Designing a nanobody against the Fe-S cluster assembly protein HesB

The target is HesB from Actinomycetes, possibly a single domain of it: MLQLTENATTIVRSISEQSQGAGLRLASNAEPDGALSAALVPTAEAEDQVIEQEGARVFLDQGAAAELDDKILDAGMDASGNVQFGISQQG

The starting binder is this nanobody (VHH): QLQLVESGGGLVQAGGSMRLSCAASGTEPLLTMGWHRQAPGKQRELVAKILAKYPFYDDSVKGRFTISRDNTKNTVYLQMNSLKVEDTAVYYCAASREINRPPQYWGQGTQVTVSS

Predicted starting complex, target first:
Amino acid sequence: MLQLTENATTIVRSISEQSQGAGLRLASNAEPDGALSAALVPTAEAEDQVIEQEGARVFLDQGAAAELDDKILDAGMDASGNVQFGISQQG
Amino acid sequence: QLQLVESGGGLVQAGGSMRLSCAASGTEPLLTMGWHRQAPGKQRELVAKILAKYPFYDDSVKGRFTISRDNTKNTVYLQMNSLKVEDTAVYYCAASREINRPPQYWGQGTQVTVSS
């Protein structure tokens, strides 16, 4: 299952706190180049994998769940006010 | 379906202050809310945005403008202090649900005029 770094947990928690039940949804099937899309959604879709870590809620569509199962998600804010995500291997 | 409605614009003297408000008319959570402006003869440019609790400001307004957000009202505010004639523009509220994407939703704009 996808794991979040401390930095990613902090950022995603602040995003999730904007609305009760909301979370960051990662979807692989929304981008034609295979890149993951990320959006704030009010709730998970019925078949999403739900990851909750210290108040951070991440929802993964089936493709993202399979793709990210052995990964670590990192995140940070860049100088332009954008969130940058990093993906690495577990263990 | 989701609409952004700006309020608070008008005429103000240089050195003065003004507060803009923008309310979203839906119940969908918005990831990023912010303000762009378009001065006569210029392209629309980012002024400030806020993602969750993380604000970002264009260098031209840093220290003078403050963006804030009330998630219970789905509303974003822009407090503009120490206004300059150069701040004269139509100010547009903007919002997105998607990370690192151009705004998906735009308001109709409110005029801010700063007189010397």

The site combines a helical stretch, including target S14, I15 and Q18, with strands carrying target A38, L40, M77 and G81 through F85. At the start, the binder's CDR1 loop lies against target I15, L40 and P42, while CDR2 reaches from the helix to target M77 and V83. CDR3 forms backbone hydrogen bonds with target A38 and L40 and sets I99 in a hydrophobic patch.

All structures and binding outcomes here are computed by a model, and none is measured. Numbering runs sequentially along each chain, without an antibody scheme, and residues belong to the binder unless marked as the target's. Each candidate is made from the best design so far, the incumbent, and compared with it.

Candidate 1. What happens with L51→I in CDR2 and R97→V in CDR3? Result: predicted affinity increases. I51 keeps leucine's contact with target V83 but gives up target I15. V97 retains the hydrogen bond to target L40, which runs between backbones and needs no arginine. Both new residues are β-branched and may steady an extended backbone, but the contacts do not explain the gain. Both edits are carried forward.

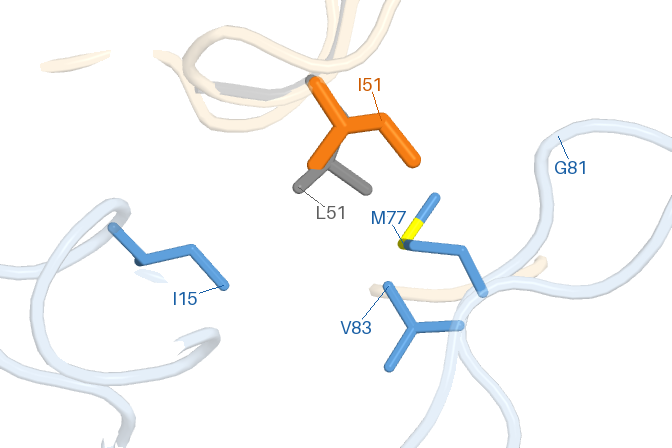
L51→I beside target I15, M77, G81 and V83, with the old side chain gray, the new one orange and target residues blue. In every panel, a dashed line is a polar contact in that particular model; the text counts only contacts that most of the models share.

Candidate 2. How does T32→I in CDR1 fare alongside the reversal I51→L? Result: the candidate comes out far behind in the prediction. The model cannot place it reliably on the target. T32 has no steady target contact, and leucine at 51 is compatible with the starting pose, so one inference is that T32 helps shape the binder itself.

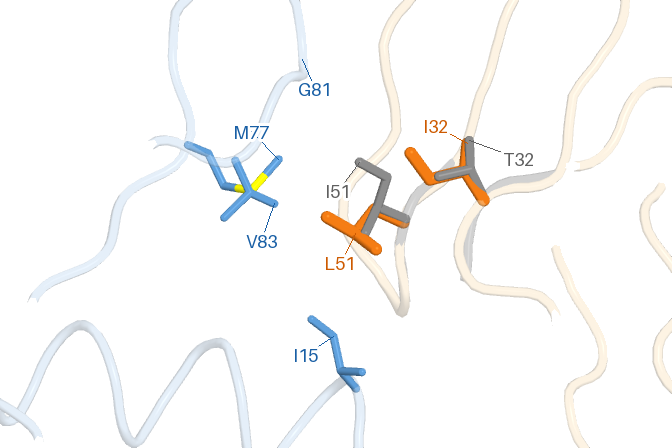
I51→L and T32→I laid onto the incumbent's pose, with target I15, M77, G81 and V83.

Candidate 3. What if T32→I comes with Y54→N, V97→R and I99→V? Result: binding is predicted to be much weaker. No dependable pose emerges. In the incumbent, Y54 of CDR2 rests against target M77, and I99 meets target L24, A38, V83 and F85. Smaller side chains could leave both sites underfilled, although T32→I is again a suspect.

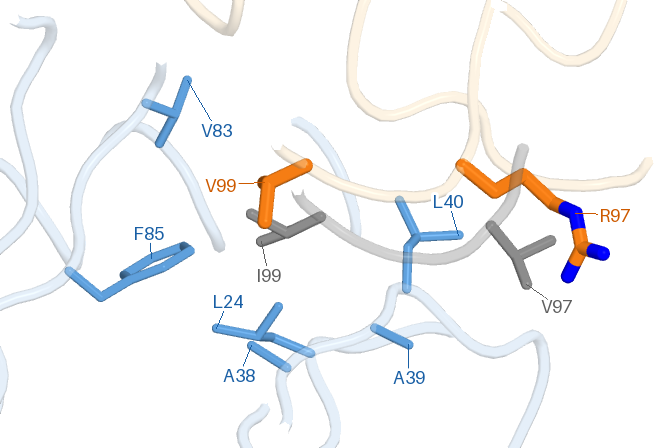
I99→V and V97→R near target L24, A38, L40, V83 and F85.

Candidate 4. What do L30→S in CDR1 and E98→D in CDR3 do? Result: they are predicted to impair binding severely. The placement becomes uncertain, yet L30 only grazes target Q18 and L40, as E98 does target A38 and A39. Such light contacts do not explain the loss; altered loop conformations might.

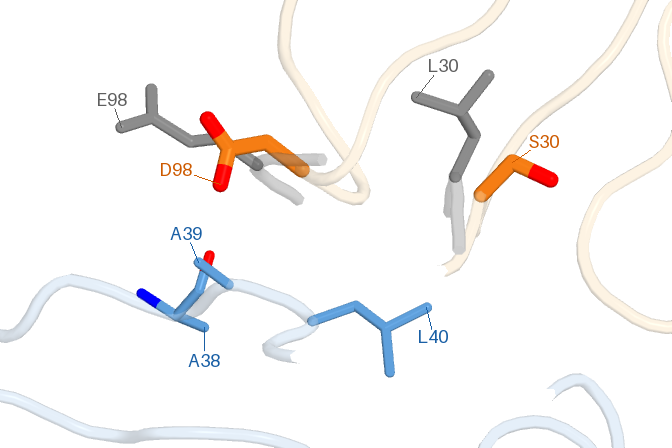
E98→D and L30→S with target A38, A39 and L40.

Candidate 5. Where do L30→F, I51→F, V97→R and I99→L take the design? Result: predicted affinity decreases sharply. There is no trustworthy complex to inspect. I51 sits against target V83, where a rigid aromatic ring may be too bulky, but the other edits could share the blame.

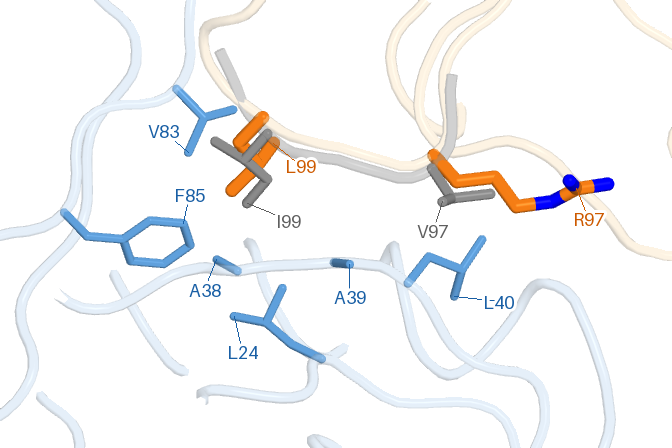
I99→L and V97→R amid target L24, A38, L40, V83 and F85.

Candidate 6. How about the adjacent CDR3 edits E98→F and I99→L? Result: this candidate is predicted to bind far more weakly. F98 settles against target A39. L99 keeps the backbone bond to target A38 and the packing with target A38, V83 and F85, but loses target L24. Farther away, Y54 leaves target M77 and framework N71 leaves target Q18. The new packing may come at the cost of shifting the whole binder.

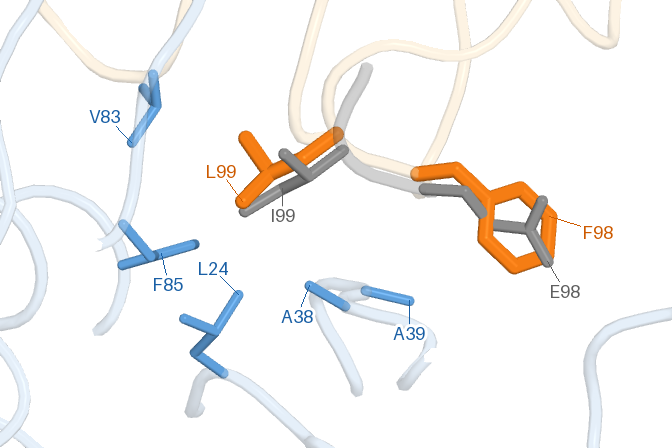
I99→L and E98→F beside target L24, A38, A39, V83 and F85.

Candidate 7. What do V97→R and I99→L do on their own? Result: predicted affinity is essentially unchanged. The backbone bonds to target L40 and A38 persist, and L99 reaches the same hydrophobic residues as isoleucine, including target L24. This suggests that the phenylalanines drive the losses in candidates 5 and 6. The incumbent stays.

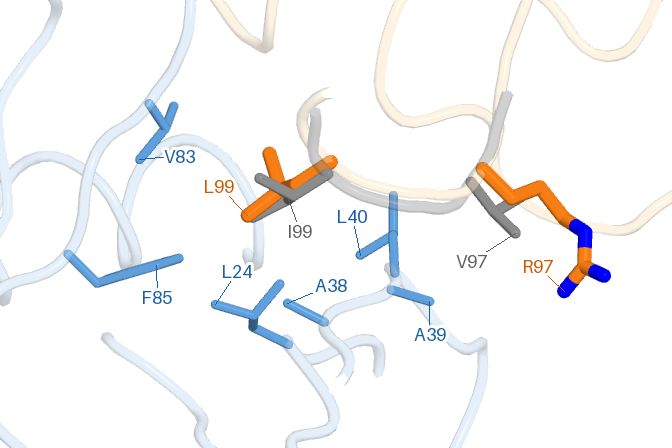
I99→L and V97→R with target L24, A38, L40, V83 and F85.

Candidate 8. What follows from V97→F and N100→Y in CDR3? Result: the pair is predicted to diminish binding greatly. The model finds no convincing arrangement. In the incumbent, N100 lies against target N82 and hydrogen-bonds to the backbone of target V83. A short amide suits that job, and the much longer tyrosine probably cannot match its geometry, though F97 may also interfere.

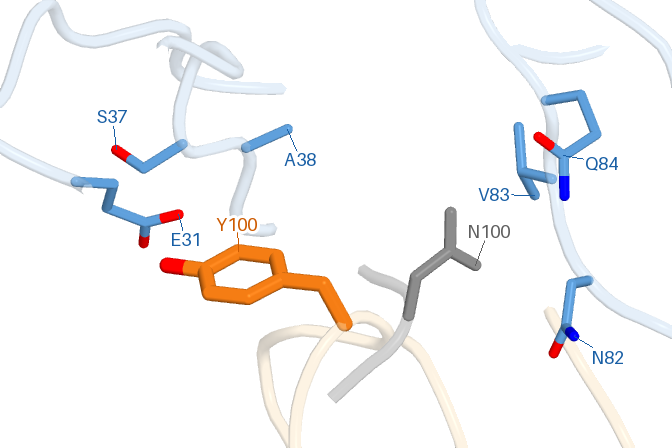
N100→Y laid onto the incumbent's pose, near target A38, N82, V83 and Q84.

Candidate 9. How does the design respond to F56→R in CDR2 with N100→K? Result: it falls far behind in the prediction. Its position on the target is unresolved. The edits remove a ring that covers target S80 and G81 and the amide that bonds to target V83, substituting long, positively charged side chains. This pair cannot tell us which matters more.

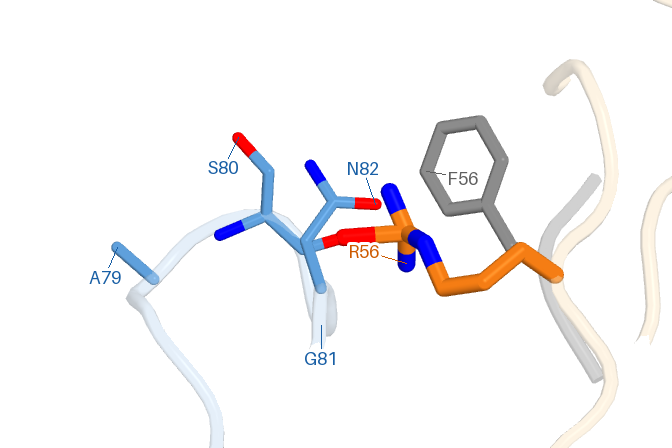
F56→R beside target A79, S80, G81 and N82.

Candidate 10. And with leucines at those positions, F56→L and N100→L? Result: predicted affinity decreases steeply. Again there is no reliable pose. Leucine is close to asparagine in size, but its side chain cannot hydrogen-bond to target V83. That fits a need for the amide at 100, without clearing F56→L.

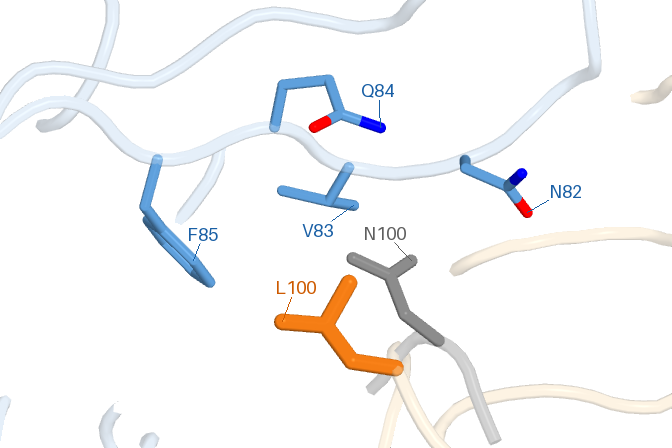
N100→L laid onto the incumbent's pose, with target N82, V83, Q84 and F85.

Candidate 11. What is the effect of Y54→H and F56→H in CDR2? Result: the candidate is predicted to bind more weakly. H54 still meets target M77, and H56 still meets target S80 and G81, even adding a hydrogen bond to the backbone of target S80. Smaller, more polar rings plausibly bury less hydrophobic surface and cost more to strip of water, which the new bond may not repay.

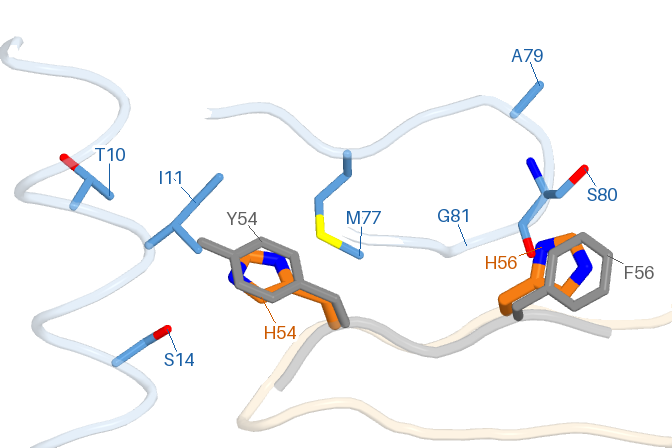
F56→H and Y54→H near target M77, S80 and G81.

Candidate 12. What comes of E28→I, A52→G, V97→T and I99→L, spread over all three loops? Result: together they are predicted to impair binding. Position 28 still lacks a steady partner, and T97 keeps the backbone bond to target L40. G52 only brushes target S14 and I15, where alanine's methyl packs, and L99 misses target L24. This looser fit seems to outweigh a new K49 hydrogen bond to the backbone of target G81 and a new I51 contact with target I15.

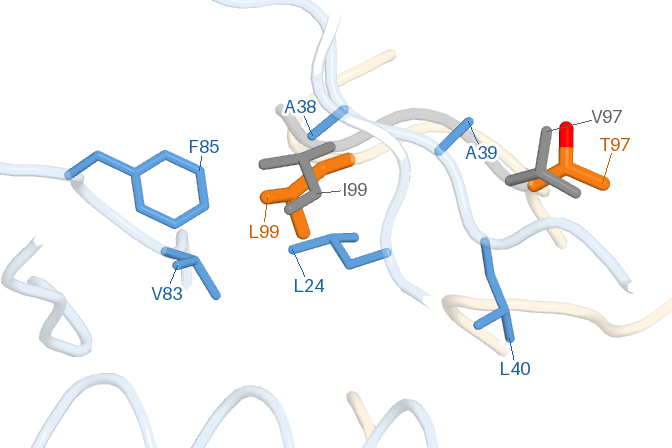
I99→L and V97→T among target L24, A38, L40, V83 and F85.

Candidate 13. How do A52→N and Y54→F fare in CDR2? Result: much weaker binding is predicted. The model cannot settle on a pose. Asparagine may crowd the spot where A52 meets target S14 and I15. Phenylalanine keeps a ring for target M77 but drops the hydroxyl, whose importance these contacts do not reveal.

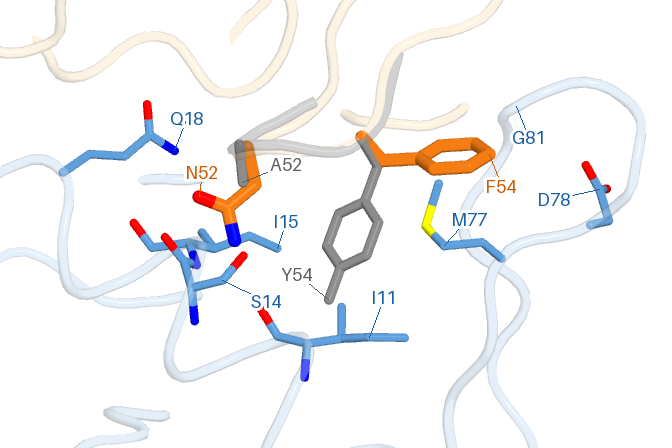
Y54→F and A52→N laid onto the incumbent's pose, with target S14, I15, Q18 and M77.

Candidate 14. What about L31→E, K53→R, I99→W and R101→S? Result: the prediction puts this candidate far behind. It has no credible placement. K53 and R101 hardly engage the target in the incumbent, so the other edits are likelier causes. Glutamate brings charge to where L31 meets target I15 and L40, and tryptophan may overfill the patch around I99.

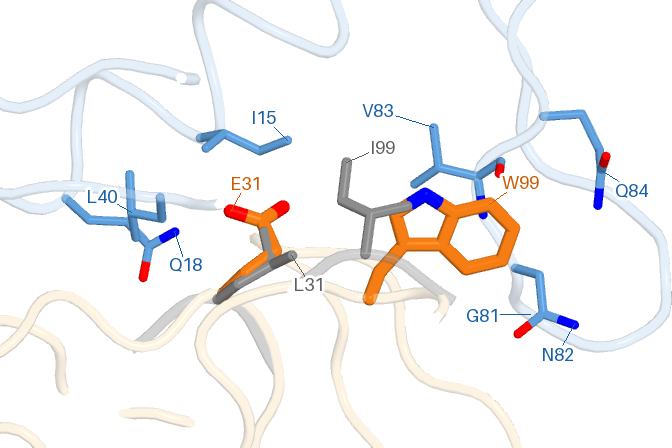
I99→W and L31→E laid onto the incumbent's pose, near target I15, Q18, L40 and V83.

Candidate 15. What happens with E28→N, F56→R, I99→E and R101→G? Result: the combination is predicted to improve binding. N28 skims target P42, R56 keeps target G81 but not S80, and position 101 remains without a steady contact. E99 lies against target V83 and F85, presumably through its methylene groups, but loses target L24 and A38, backbone bond included. The interface also rearranges: P29 gains target I15, Q18 and A22, while L31 releases target I15 and L40 and A52 leaves target S14. This new seating may be why a charge is tolerated at 99, though no single edit can take the credit. All four are carried into the new incumbent.

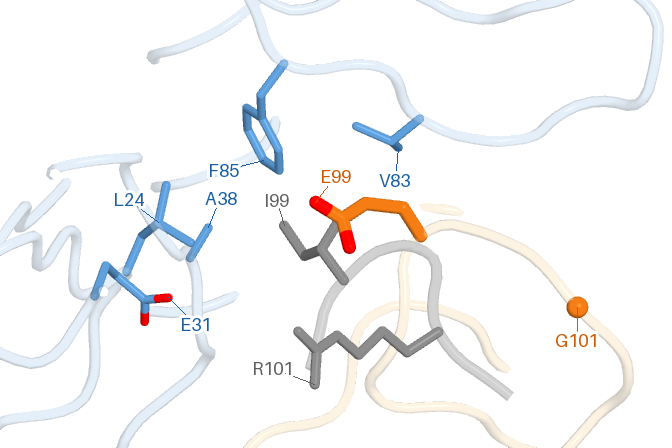
I99→E and R101→G with target L24, E31, A38, V83 and F85.

Candidate 16. How does this incumbent take K49→I, R56→Y, V97→L and N100→G? Result: predicted affinity decreases greatly. The complex is too uncertain to read. K49 in CDR2 hydrogen-bonds to target N82 and the backbone of target S80, which isoleucine's side chain cannot do, and glycine removes the side chain that N100 lays against target N82. Either loss could matter, as could the edits at 56 and 97.

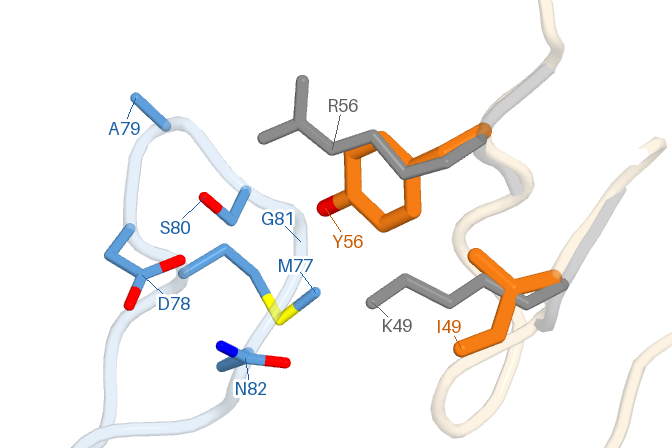
R56→Y and K49→I laid onto the incumbent's pose, beside target S80, G81 and N82.

Candidate 17. What do T27→I and L30→Y in CDR1 bring, together with K53→R and Y54→M? Result: they are predicted to diminish binding sharply. No clear pose remains. In the incumbent, T27 is at the fringe near target P42, the L30 backbone bonds to target Q18, K53 and Y54 both meet target T10, and Y54 also covers target M77. The edits may disturb both loops' hold on the helix.

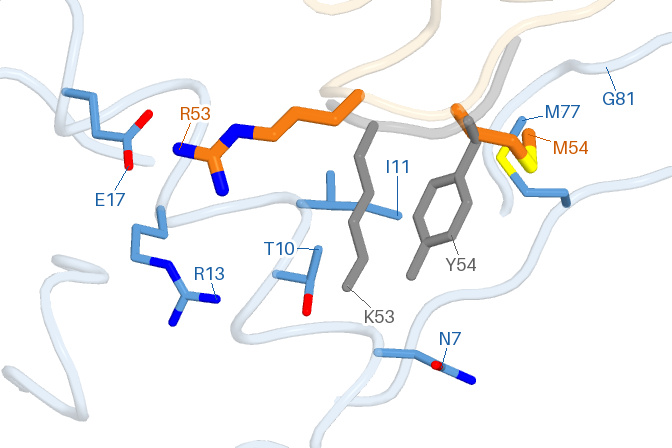
Y54→M and K53→R laid onto the incumbent's pose, with target N7, T10, I11 and M77.

Candidate 18. Where do L30→F and E99→L leave the design? Result: it comes out far behind in the prediction. The model cannot position it with confidence. Leucine should suit target V83 and F85, as it does in candidate 7, so suspicion falls on F30, which might disturb the backbone bond to target Q18. However, the rearranged interface may have different needs at 99.

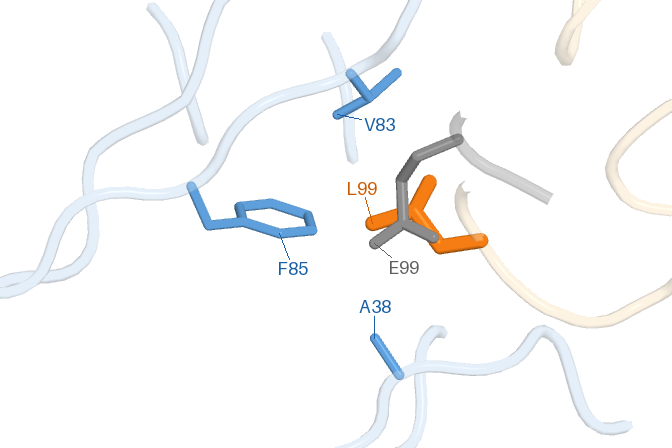
E99→L near target A38, V83 and F85.

The best design overall is candidate 15: QLQLVESGGGLVQAGGSMRLSCAASGTNPLLTMGWHRQAPGKQRELVAKIIAKYPRYDDSVKGRFTISRDNTKNTVYLQMNSLKVEDTAVYYCAASVEENGPPQYWGQGTQVTVSS

It carries E28→N, L51→I, F56→R, R97→V, I99→E and R101→G. It is predicted to bind much more tightly than the start, and its modelled interface is moderately confident.

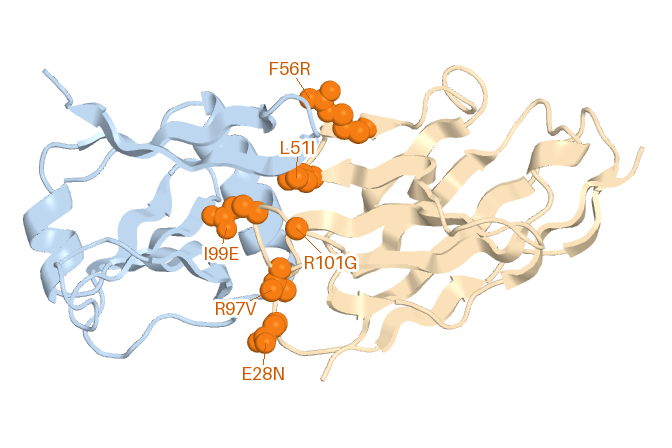
The whole final complex, with the target pale blue, the binder pale orange and side chains that differ from the start as orange spheres.

What, then, does this target want? The predictions favor compact nonpolar side chains against its helix and strands: P29 among target I15, Q18, A22 and L40 through P42, I51 on target M77 and V83, and A52 on target T10 and I11. They favor tyrosine at 54, spanning target T10 and M77. Around this packing they favor polar partners, with K49 bonding to target S80 and N82, N100 beside target N82, and framework N71 bonding to target S14 and E17. At 99, a medium-sized side chain reaching target V83 and F85 appears to suit, and glutamate there, like arginine at 56, is favored only as part of one combination.

The predictions disfavor candidates that replace L30, A52, Y54 or N100, put isoleucine at 32 or 49, or add aromatic bulk at 51 or 97 through 100. Because those edits always come with others, each warning is an inference about a position.